Nanobody design against a Kaistella carnis T9SS type A sorting domain-containing protein

Target sequence, which may be one domain of the full protein: MQITQSVLAVSDSQKSQVSVYPNPTSDFIKIQNVKELQNVRIFDMSGKIVNETSSSHIDVRNLSAGQYILNIYSGNEVISRKFIKK

Starting nanobody (VHH, 121 residues): QVQLVESGGGLVQAGGSLRLSCAASGFTGVVLEMAWYRQAPGKEREWVAAISGREGLTRYADSVKGRFTISRDNAKNTVYLQMNSLKPEDTAVYYCNVFELLPDWELRHYWGQGTQVTVSA

The predicted pose of the binder on its target:
Amino acid sequence: MQITQSVLAVSDSQKSQVSVYPNPTSDFIKIQNVKELQNVRIFDMSGKIVNETSSSHIDVRNLSAGQYILNIYSGNEVISRKFIKK
Amino acid sequence: QVQLVESGGGLVQAGGSLRLSCAASGFTGVVLEMAWYRQAPGKEREWVAAISGREGLTRYADSVKGRFTISRDNAKNTVYLQMNSLKPEDTAVYYCNVFELLPDWELRHYWGQGTQVTVSA
């Protein structure tokens, strides 16, 4: 491997690389590329918190079909994502 | 239109206290969360504390836990940050943030102008 190649990947902020999958989902969501996960809150469309956990693998089988918002508390950052429950 | 107005910053000696206020208005959707962030010179903005819009549930960054308290006035969209046992490393511009879900399902963060907090040794 040539060491003269510059590092092609520039470190992005954690926010740009955090992903939530699968989307849509029926059973579970997973949060990928998050450092120091402290907490996760899931809001429904009315702004009600419907789940709160410290896990990056989240059971959503008890949620009604619809759109949801995920707040991910990671170190000193809060990252927001949307997902659809089938 | 949405407006966020911070107040309460200032110069204080280490060990002292300050109380920040943020008056928020003009929202058309659901306020999911209200929060305080801070930014020191040459550093990235970091969250400090958050309070959920409906339940009033609070979360804190580890660096401020036990020293800072976020609260809100339920009759107003006003959020407060009580800062006790201040340290020089708490020196920063503090920003109020509101996280809104708009009627068309768009997510928005709104930011105030910031208020300077300076903690001298």

The site lay across the target's strands and adjoining loops. Target Phe43, Met45 and Ile69 formed a hydrophobic patch, met by binder Leu32 in CDR1 and by Phe99, Leu101, Trp105 and Leu107 in CDR3. Beside it, binder Glu33 faced target Arg41, Asn71 and Tyr73. CDR2 lay along target Arg41 and the loop from Ser46 to Ile49, while framework Glu46 and Trp47 reached target Asn76. Residues are numbered sequentially along each chain, not by an antibody scheme.

All structures and binding outcomes here were computed, and none was measured.

Candidate 1. Leu107→Gln changed a CDR3 residue that rested against target Ile69 and Lys82. The predicted outcome for engagement of the target was an improvement over the starting design, and the mutation was carried forward. Gln107 kept both neighbours, and elsewhere binder Arg59 came into contact with target Tyr73. Glutamine has a short hydrocarbon stem and a neutral polar tip, which may be tolerable between an isoleucine and a lysine, but the contacts offered no clear reason for the gain.

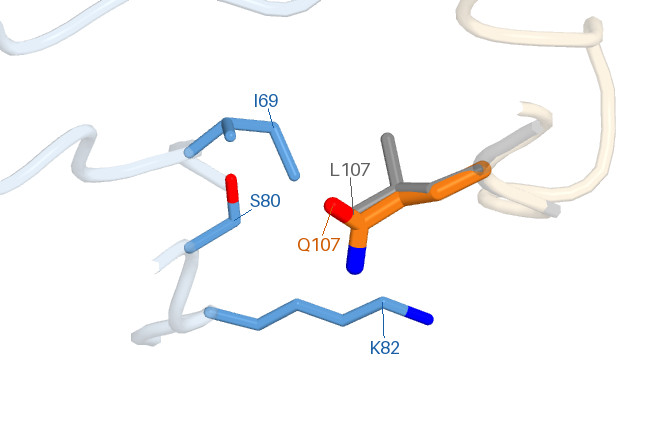
Leu107→Gln beside target Ile69, Ser80 and Lys82, with the old binder laid onto the new pose, the old side chain gray, the new one orange and the target's residues blue. Here and below, any dashes link polar atoms that lie close in one sampled model; some don't hold up in repeat predictions, and the text doesn't count them.

Candidate 2. Val30→Ile added a carbon to a CDR1 residue that only grazed target Met45, Ser46 and Gly47. With this mutation included, the binder was predicted to underperform the best design so far by a wide margin, and Val30 stayed. Ile30 pressed against target Ser46, while binder Arg59 lost its contact with target Arg41. There may have been little spare room against this loop, so that even a slightly larger side chain shifted the binder.

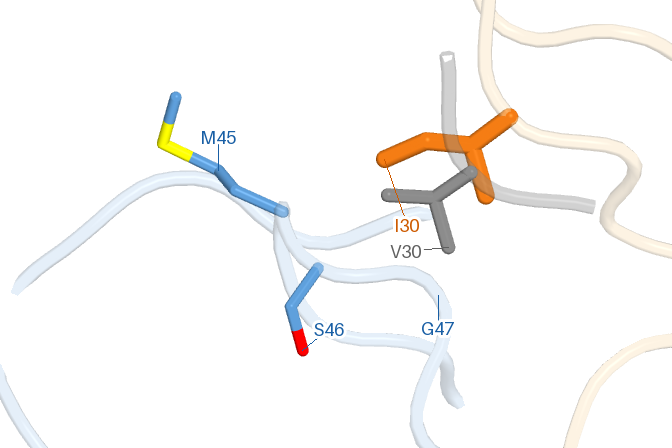
Val30→Ile beside target Met45, Ser46 and Gly47.

Candidate 3. Gly29→Phe in CDR1 came together with Thr58→Gln in CDR2. Gly29 had no lasting contact with the target, and Thr58 only brushed target Arg41. The pair was predicted to be favorable for binding, and both mutations joined Gln107 in the best design so far. Phe29 still made no consistent contact, Gln58 remained at the fringe of Arg41, and framework Trp47 gained contact with target Glu77. Direct contacts therefore explained little. Replacing a flexible glycine can restrict a loop's shape, so the effect may have been indirect, but neither mutation could be credited alone.

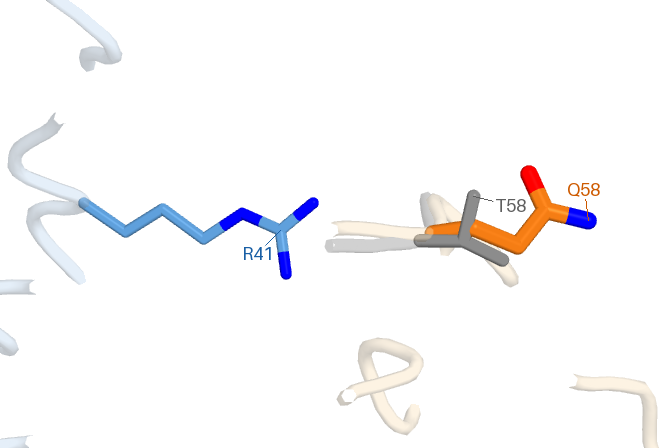
Thr58→Gln beside target Arg41.

Candidate 4. Glu33→Gln and Arg59→His replaced two charged binder residues. Glu33 in CDR1 formed a salt bridge with target Arg41, hydrogen-bonded to Asn71 and Tyr73, and lay against the Tyr73 side chain. Arg59 in CDR2 touched target Asn39, Arg41 and Tyr73 and formed a salt bridge with Glu52. As a result of the two mutations, predicted affinity fell sharply, and neither was kept.

Gln33 retained the hydrogen bonds, and His59 hydrogen-bonded to target Gln38 while touching Asn39 and Tyr73. Both salt bridges were gone, however, and binder Phe99 lost contact with target Asn71. Neutral hydrogen bonds apparently could not stand in for the charge pairs, although the cost could not be divided between the two positions.

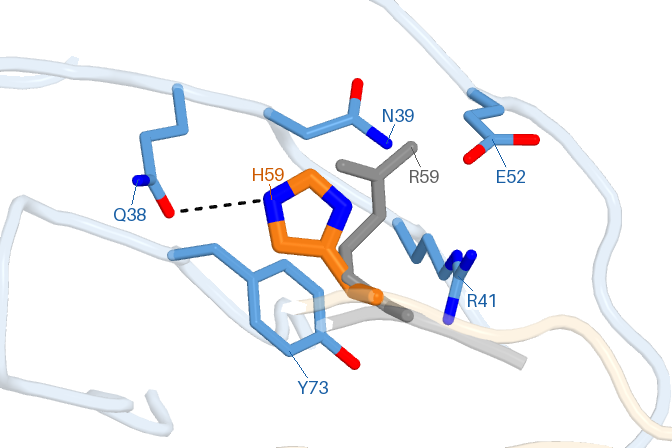
Arg59→His beside target Gln38, Asn39, Arg41, Glu52 and Tyr73.

Candidate 5. Phe99→Leu removed a CDR3 ring that lay on target Ile69, Asn71 and Ser80. Versus the best design so far, this candidate was predicted to be the weaker binder, and it was set aside. Leu99 lost Ile69 and scarcely reached Asn71 and Ser80. Binder Glu106 gained a salt bridge with target Lys82, but Gln107 lost contact with that lysine and Arg59 came away from target Tyr73. Leucine is hydrophobic too, so what was missing was probably the reach and flat face of the ring.

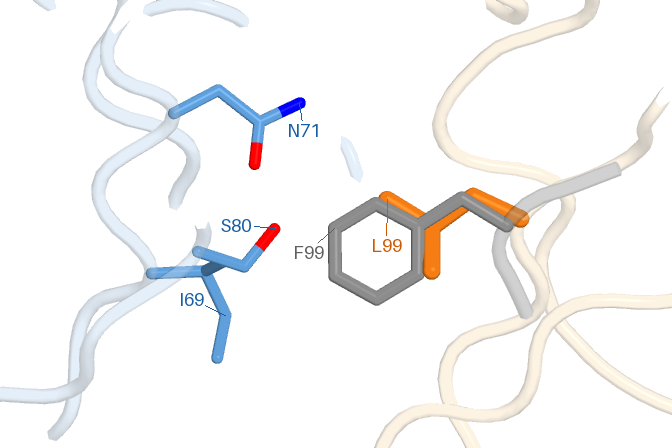
Phe99→Leu beside target Ile69, Asn71 and Ser80.

Candidate 6. Leu32→Phe enlarged a CDR1 residue that sat against target Phe43, Gly47 and Ile69. It was paired with Glu55→Asp, which shortened a CDR2 residue that touched target Ile49 and hydrogen-bonded to its backbone. The candidate was expected to bind far less avidly than the best design so far and was dropped. The model could not place it reliably, so no new contacts could be read. A ring may have been too bulky at position 32, aspartate may have been too short to reach the Ile49 backbone, or both.

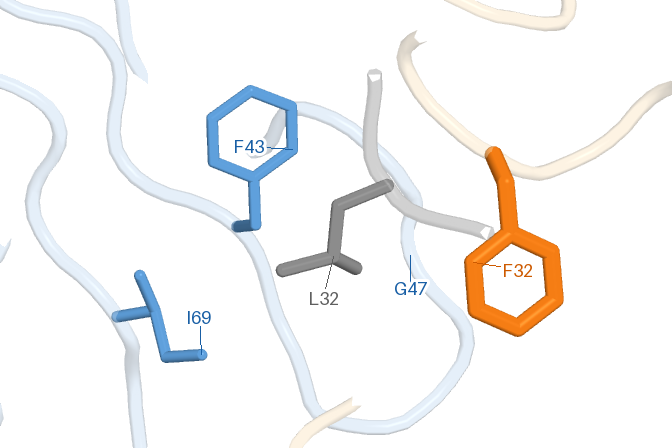
Leu32→Phe beside target Phe43, Gly47 and Ile69.

Candidate 7. Arg54→Tyr altered a CDR2 residue that hydrogen-bonded to target Ser46 and ran along Gly47 and Lys48. The predicted outcome for target engagement was a loss, so Arg54 was retained. Tyr54 touched only Lys48, and binder Trp47 lost contact with target Glu77. A long, flexible arginine could probably follow the loop and donate a hydrogen bond to it in a way that a rigid ring could not. Removing a positive charge next to Lys48 did not make up for that.

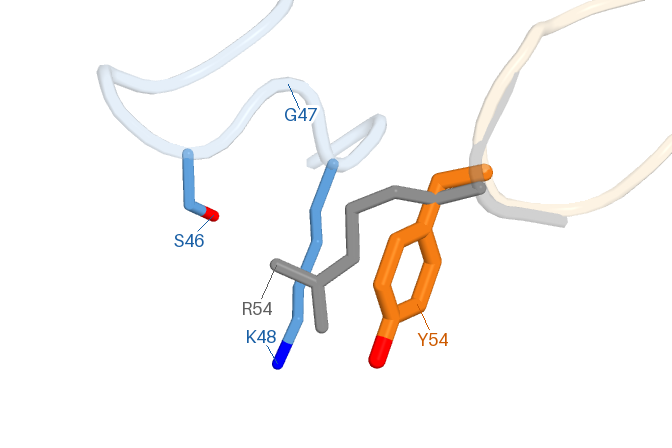
Arg54→Tyr beside target Ser46, Gly47 and Lys48.

Candidate 8. Leu32→Asp and Phe99→Ala changed two binder residues that shared target Ile69. Leu32 also touched target Phe43 and Gly47, and Phe99 covered Asn71 and Ser80. As long as these mutations were included, the binder was predicted to fall far short of the best design so far, and both were discarded. No dependable bound arrangement emerged. Aspartate would put a charge against a hydrophobic surface, and alanine would leave even more space than leucine had at position 99. Either could have been damaging.

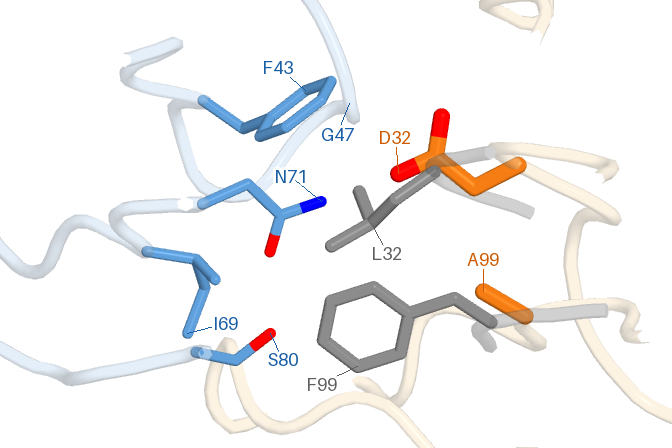
Leu32→Asp and Phe99→Ala with target Phe43, Gly47, Ile69, Asn71 and Ser80, the variant laid onto the earlier design's pose.

Candidate 9. Gln107→Lys put a positive charge at the CDR3 position that touched target Ile69 and Lys82. The mutation was predicted to be strongly unfavorable for binding, and Gln107 stayed. The modelled placement was too uncertain to give contacts. Since uncharged leucine and glutamine had both been accommodated here, the likely causes were repulsion from target Lys82 and the cost of holding a charge near Ile69.

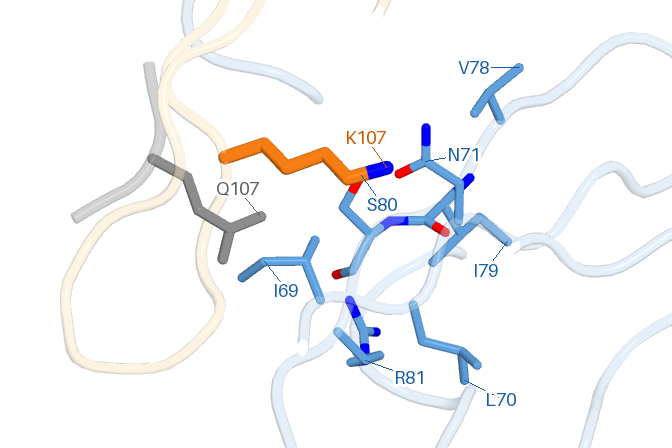
Gln107→Lys with target Ile69, Leu70, Asn71, Val78, Ile79, Ser80 and Arg81, the variant laid onto the earlier design's pose.

Candidate 10. Leu32→Val shortened the CDR1 side chain on target Phe43, Gly47 and Ile69, while Tyr110→Phe removed a hydroxyl from a CDR3 residue with no regular target contact. Predicted affinity decreased greatly as a result, and the pair was not kept. Again the model found no convincing way to seat the binder. Valine failing to fill the hydrophobic patch was the more direct explanation, but a role for the Tyr110 hydroxyl within the nanobody could not be excluded.

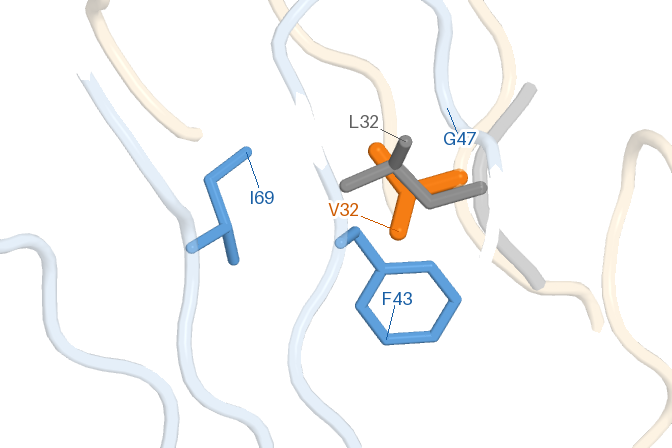
Leu32→Val beside target Phe43, Gly47 and Ile69.

Candidate 11. Gln107→Leu restored the starting residue at the CDR3 position against target Ile69 and Lys82, now with Phe29 and Gln58 present. Versus the best design so far, this was predicted to be the stronger binder, and it became the basis for further mutations. Leu107 touched the same two residues, and binder Val30 eased away from target Ser46. Leucine suits Ile69 and the hydrocarbon part of Lys82, yet the opposite swap had also been favored in candidate 1. The preference may have depended on the other mutations or reflected variability in the predictions, and the contacts did not settle it.

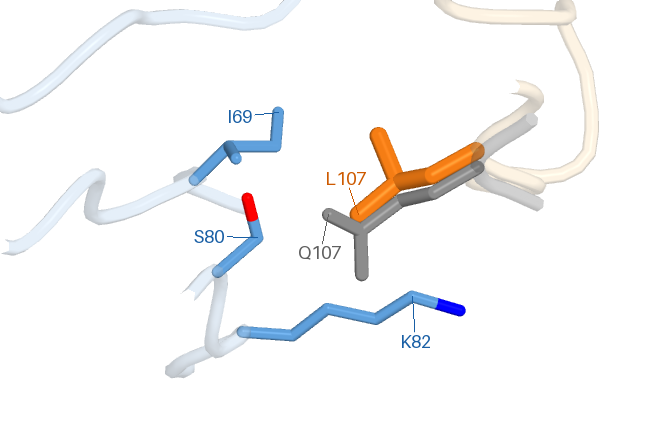
Gln107→Leu beside target Ile69, Ser80 and Lys82.

Candidate 12. Trp105→Leu shrank a CDR3 residue that spread over target Met45, Gln67, Ile69, Lys82, Phe83 and Ile84 and hydrogen-bonded to Lys82 through its backbone. The candidate was expected to bind much less avidly than the best design so far, so Trp105 stayed. Leu105 kept only the Met45 contact and the backbone hydrogen bond. The loop thus seemed to stay in place, which pointed to the lost coverage of the broad indole ring as the cause.

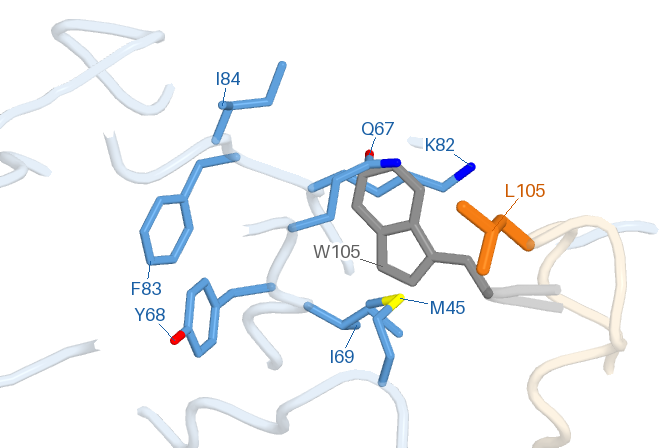
Trp105→Leu beside target Met45, Gln67, Tyr68, Ile69, Lys82, Phe83 and Ile84.

Candidate 13. Val30→Ile in CDR1 was combined with Gln58→Thr in CDR2. Val30 lightly touched target Met45, Ser46 and Gly47, and Gln58 just reached target Arg41. The predicted outcome for engagement of the target was a large loss, and neither mutation was adopted. Ile30 again pressed on Ser46, Thr58 remained marginal, and binder Trp47 lost the contact with target Glu77 that had appeared in candidate 3. Val30→Ile had been very costly by itself, so this result did not show whether Gln58 mattered.

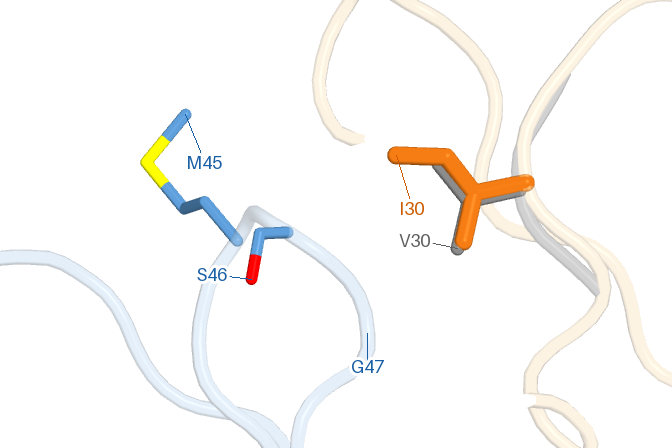
Val30→Ile beside target Met45, Ser46 and Gly47, with the old binder laid onto the new pose.

Candidate 14. Trp105→Glu placed an acid where the CDR3 indole had covered target Met45, Gln67, Ile69 and the stretch from Lys82 to Ile84. With it included, the binder was predicted to trail the best design so far badly, and it was dropped. Glu105 kept the Met45 contact and the backbone hydrogen bond to Lys82, and added a hydrogen bond to Gln67. It formed no salt bridge with Lys82, and binder Trp47 lost target Glu77. As with leucine, the smaller side chain left much of the surface uncovered, which a new polar contact apparently could not offset.

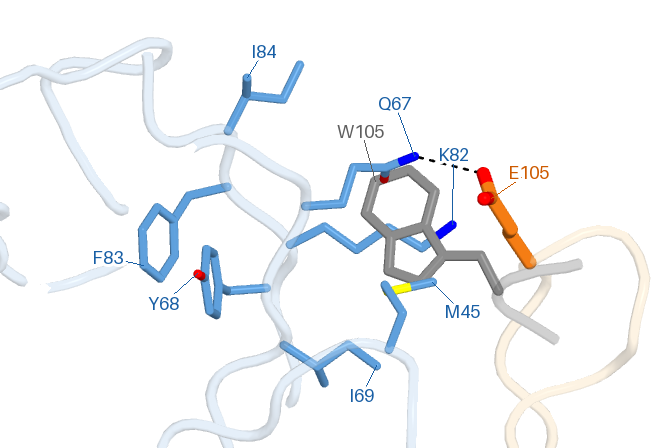
Trp105→Glu beside target Met45, Gln67, Tyr68, Ile69, Lys82, Phe83 and Ile84.

Candidate 15. Arg54→Trp in CDR2 was paired with Glu106→Tyr in CDR3. Arg54 hydrogen-bonded to target Ser46 and lay along Gly47 and Lys48, while Glu106 only skimmed target Lys82. The combination was predicted to be very unfavorable for binding and was not carried forward. Its position on the target could not be modelled with confidence. Tryptophan may have fitted the loop poorly, as tyrosine seemed to, and losing an acid near Lys82 may have added to the cost.

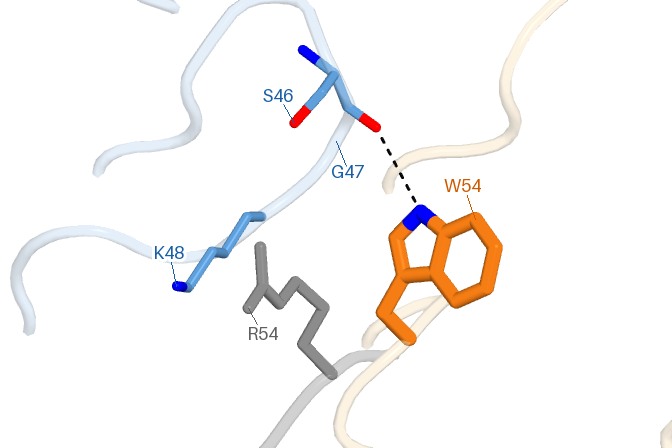
Arg54→Trp beside target Ser46, Gly47 and Lys48.

Candidate 16. Leu57→Val and Arg59→Tyr both fell in CDR2. Leu57 hydrogen-bonded through its backbone to target Arg41, and Arg59 at this stage lay against target Asn39 and Arg41. As a result of the pair, predicted affinity decreased, and the best design so far was unchanged.

Val57 kept the backbone bond and touched target Arg41 and Ile49. Tyr59 hydrogen-bonded to the backbone of target Gln38 and touched Gln38, Asn39 and Tyr73, but no longer Arg41. Elsewhere, binder Glu55 gained contact with target Lys48 and Leu32 lost target Gly47. The added contacts did not explain the decline. Losing the positive charge near target Glu52, or a small shift at Leu32, may have outweighed them.

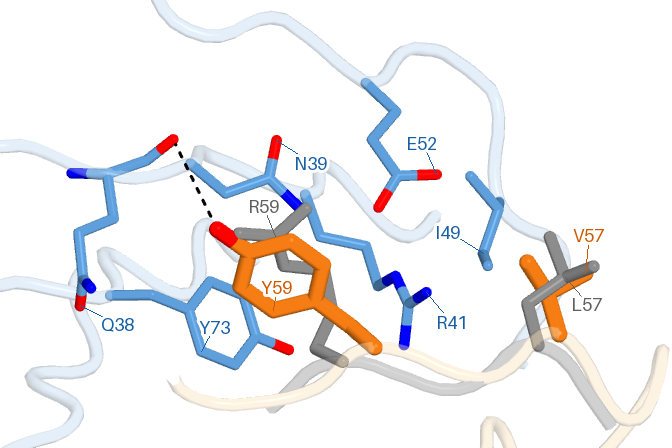
Arg59→Tyr and Leu57→Val with target Gln38, Asn39, Arg41, Ile49, Glu52 and Tyr73.

The best design overall was candidate 11, which differed from the start only by Gly29→Phe and Thr58→Gln. It was predicted to bind far better than the starting nanobody, and its interface was modelled with confidence.

Final sequence: QVQLVESGGGLVQAGGSLRLSCAASGFTFVVLEMAWYRQAPGKEREWVAAISGREGLQRYADSVKGRFTISRDNAKNTVYLQMNSLKPEDTAVYYCNVFELLPDWELRHYWGQGTQVTVSA

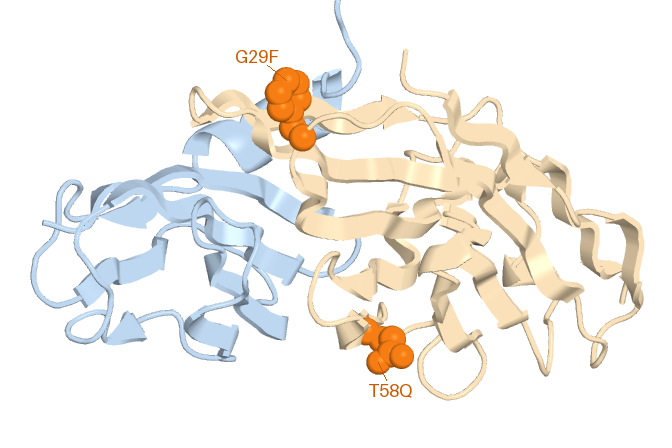
The whole final complex, with the target pale blue, the binder pale orange and the side chains that differ from the start as orange spheres.

For this target, the predictions favored full coverage of the hydrophobic surface around Ile69. The clearest needs in the binder were large aromatics in CDR3, with Trp105 spanning target Met45 to Ile84 and Phe99 lying over Ile69, Asn71 and Ser80. Position 107 was best left uncharged, with leucine preferred in the final background. Leucine also appeared to suit position 32 against target Phe43, although its replacements were only tried alongside other mutations.

Around that patch, the predictions favored keeping binder Glu33 opposite target Arg41 and a long, flexible Arg54 on the Ser46 loop. Binder Glu55 and Arg59 were also worth retaining, though the evidence for them, as for Glu33, came from paired mutations. Phe29 and Gln58 were favored together despite making little direct contact. The changes to avoid were smaller side chains at 99 or 105, lysine at 107 beside target Lys82, aromatic rings at 54, and isoleucine in place of Val30.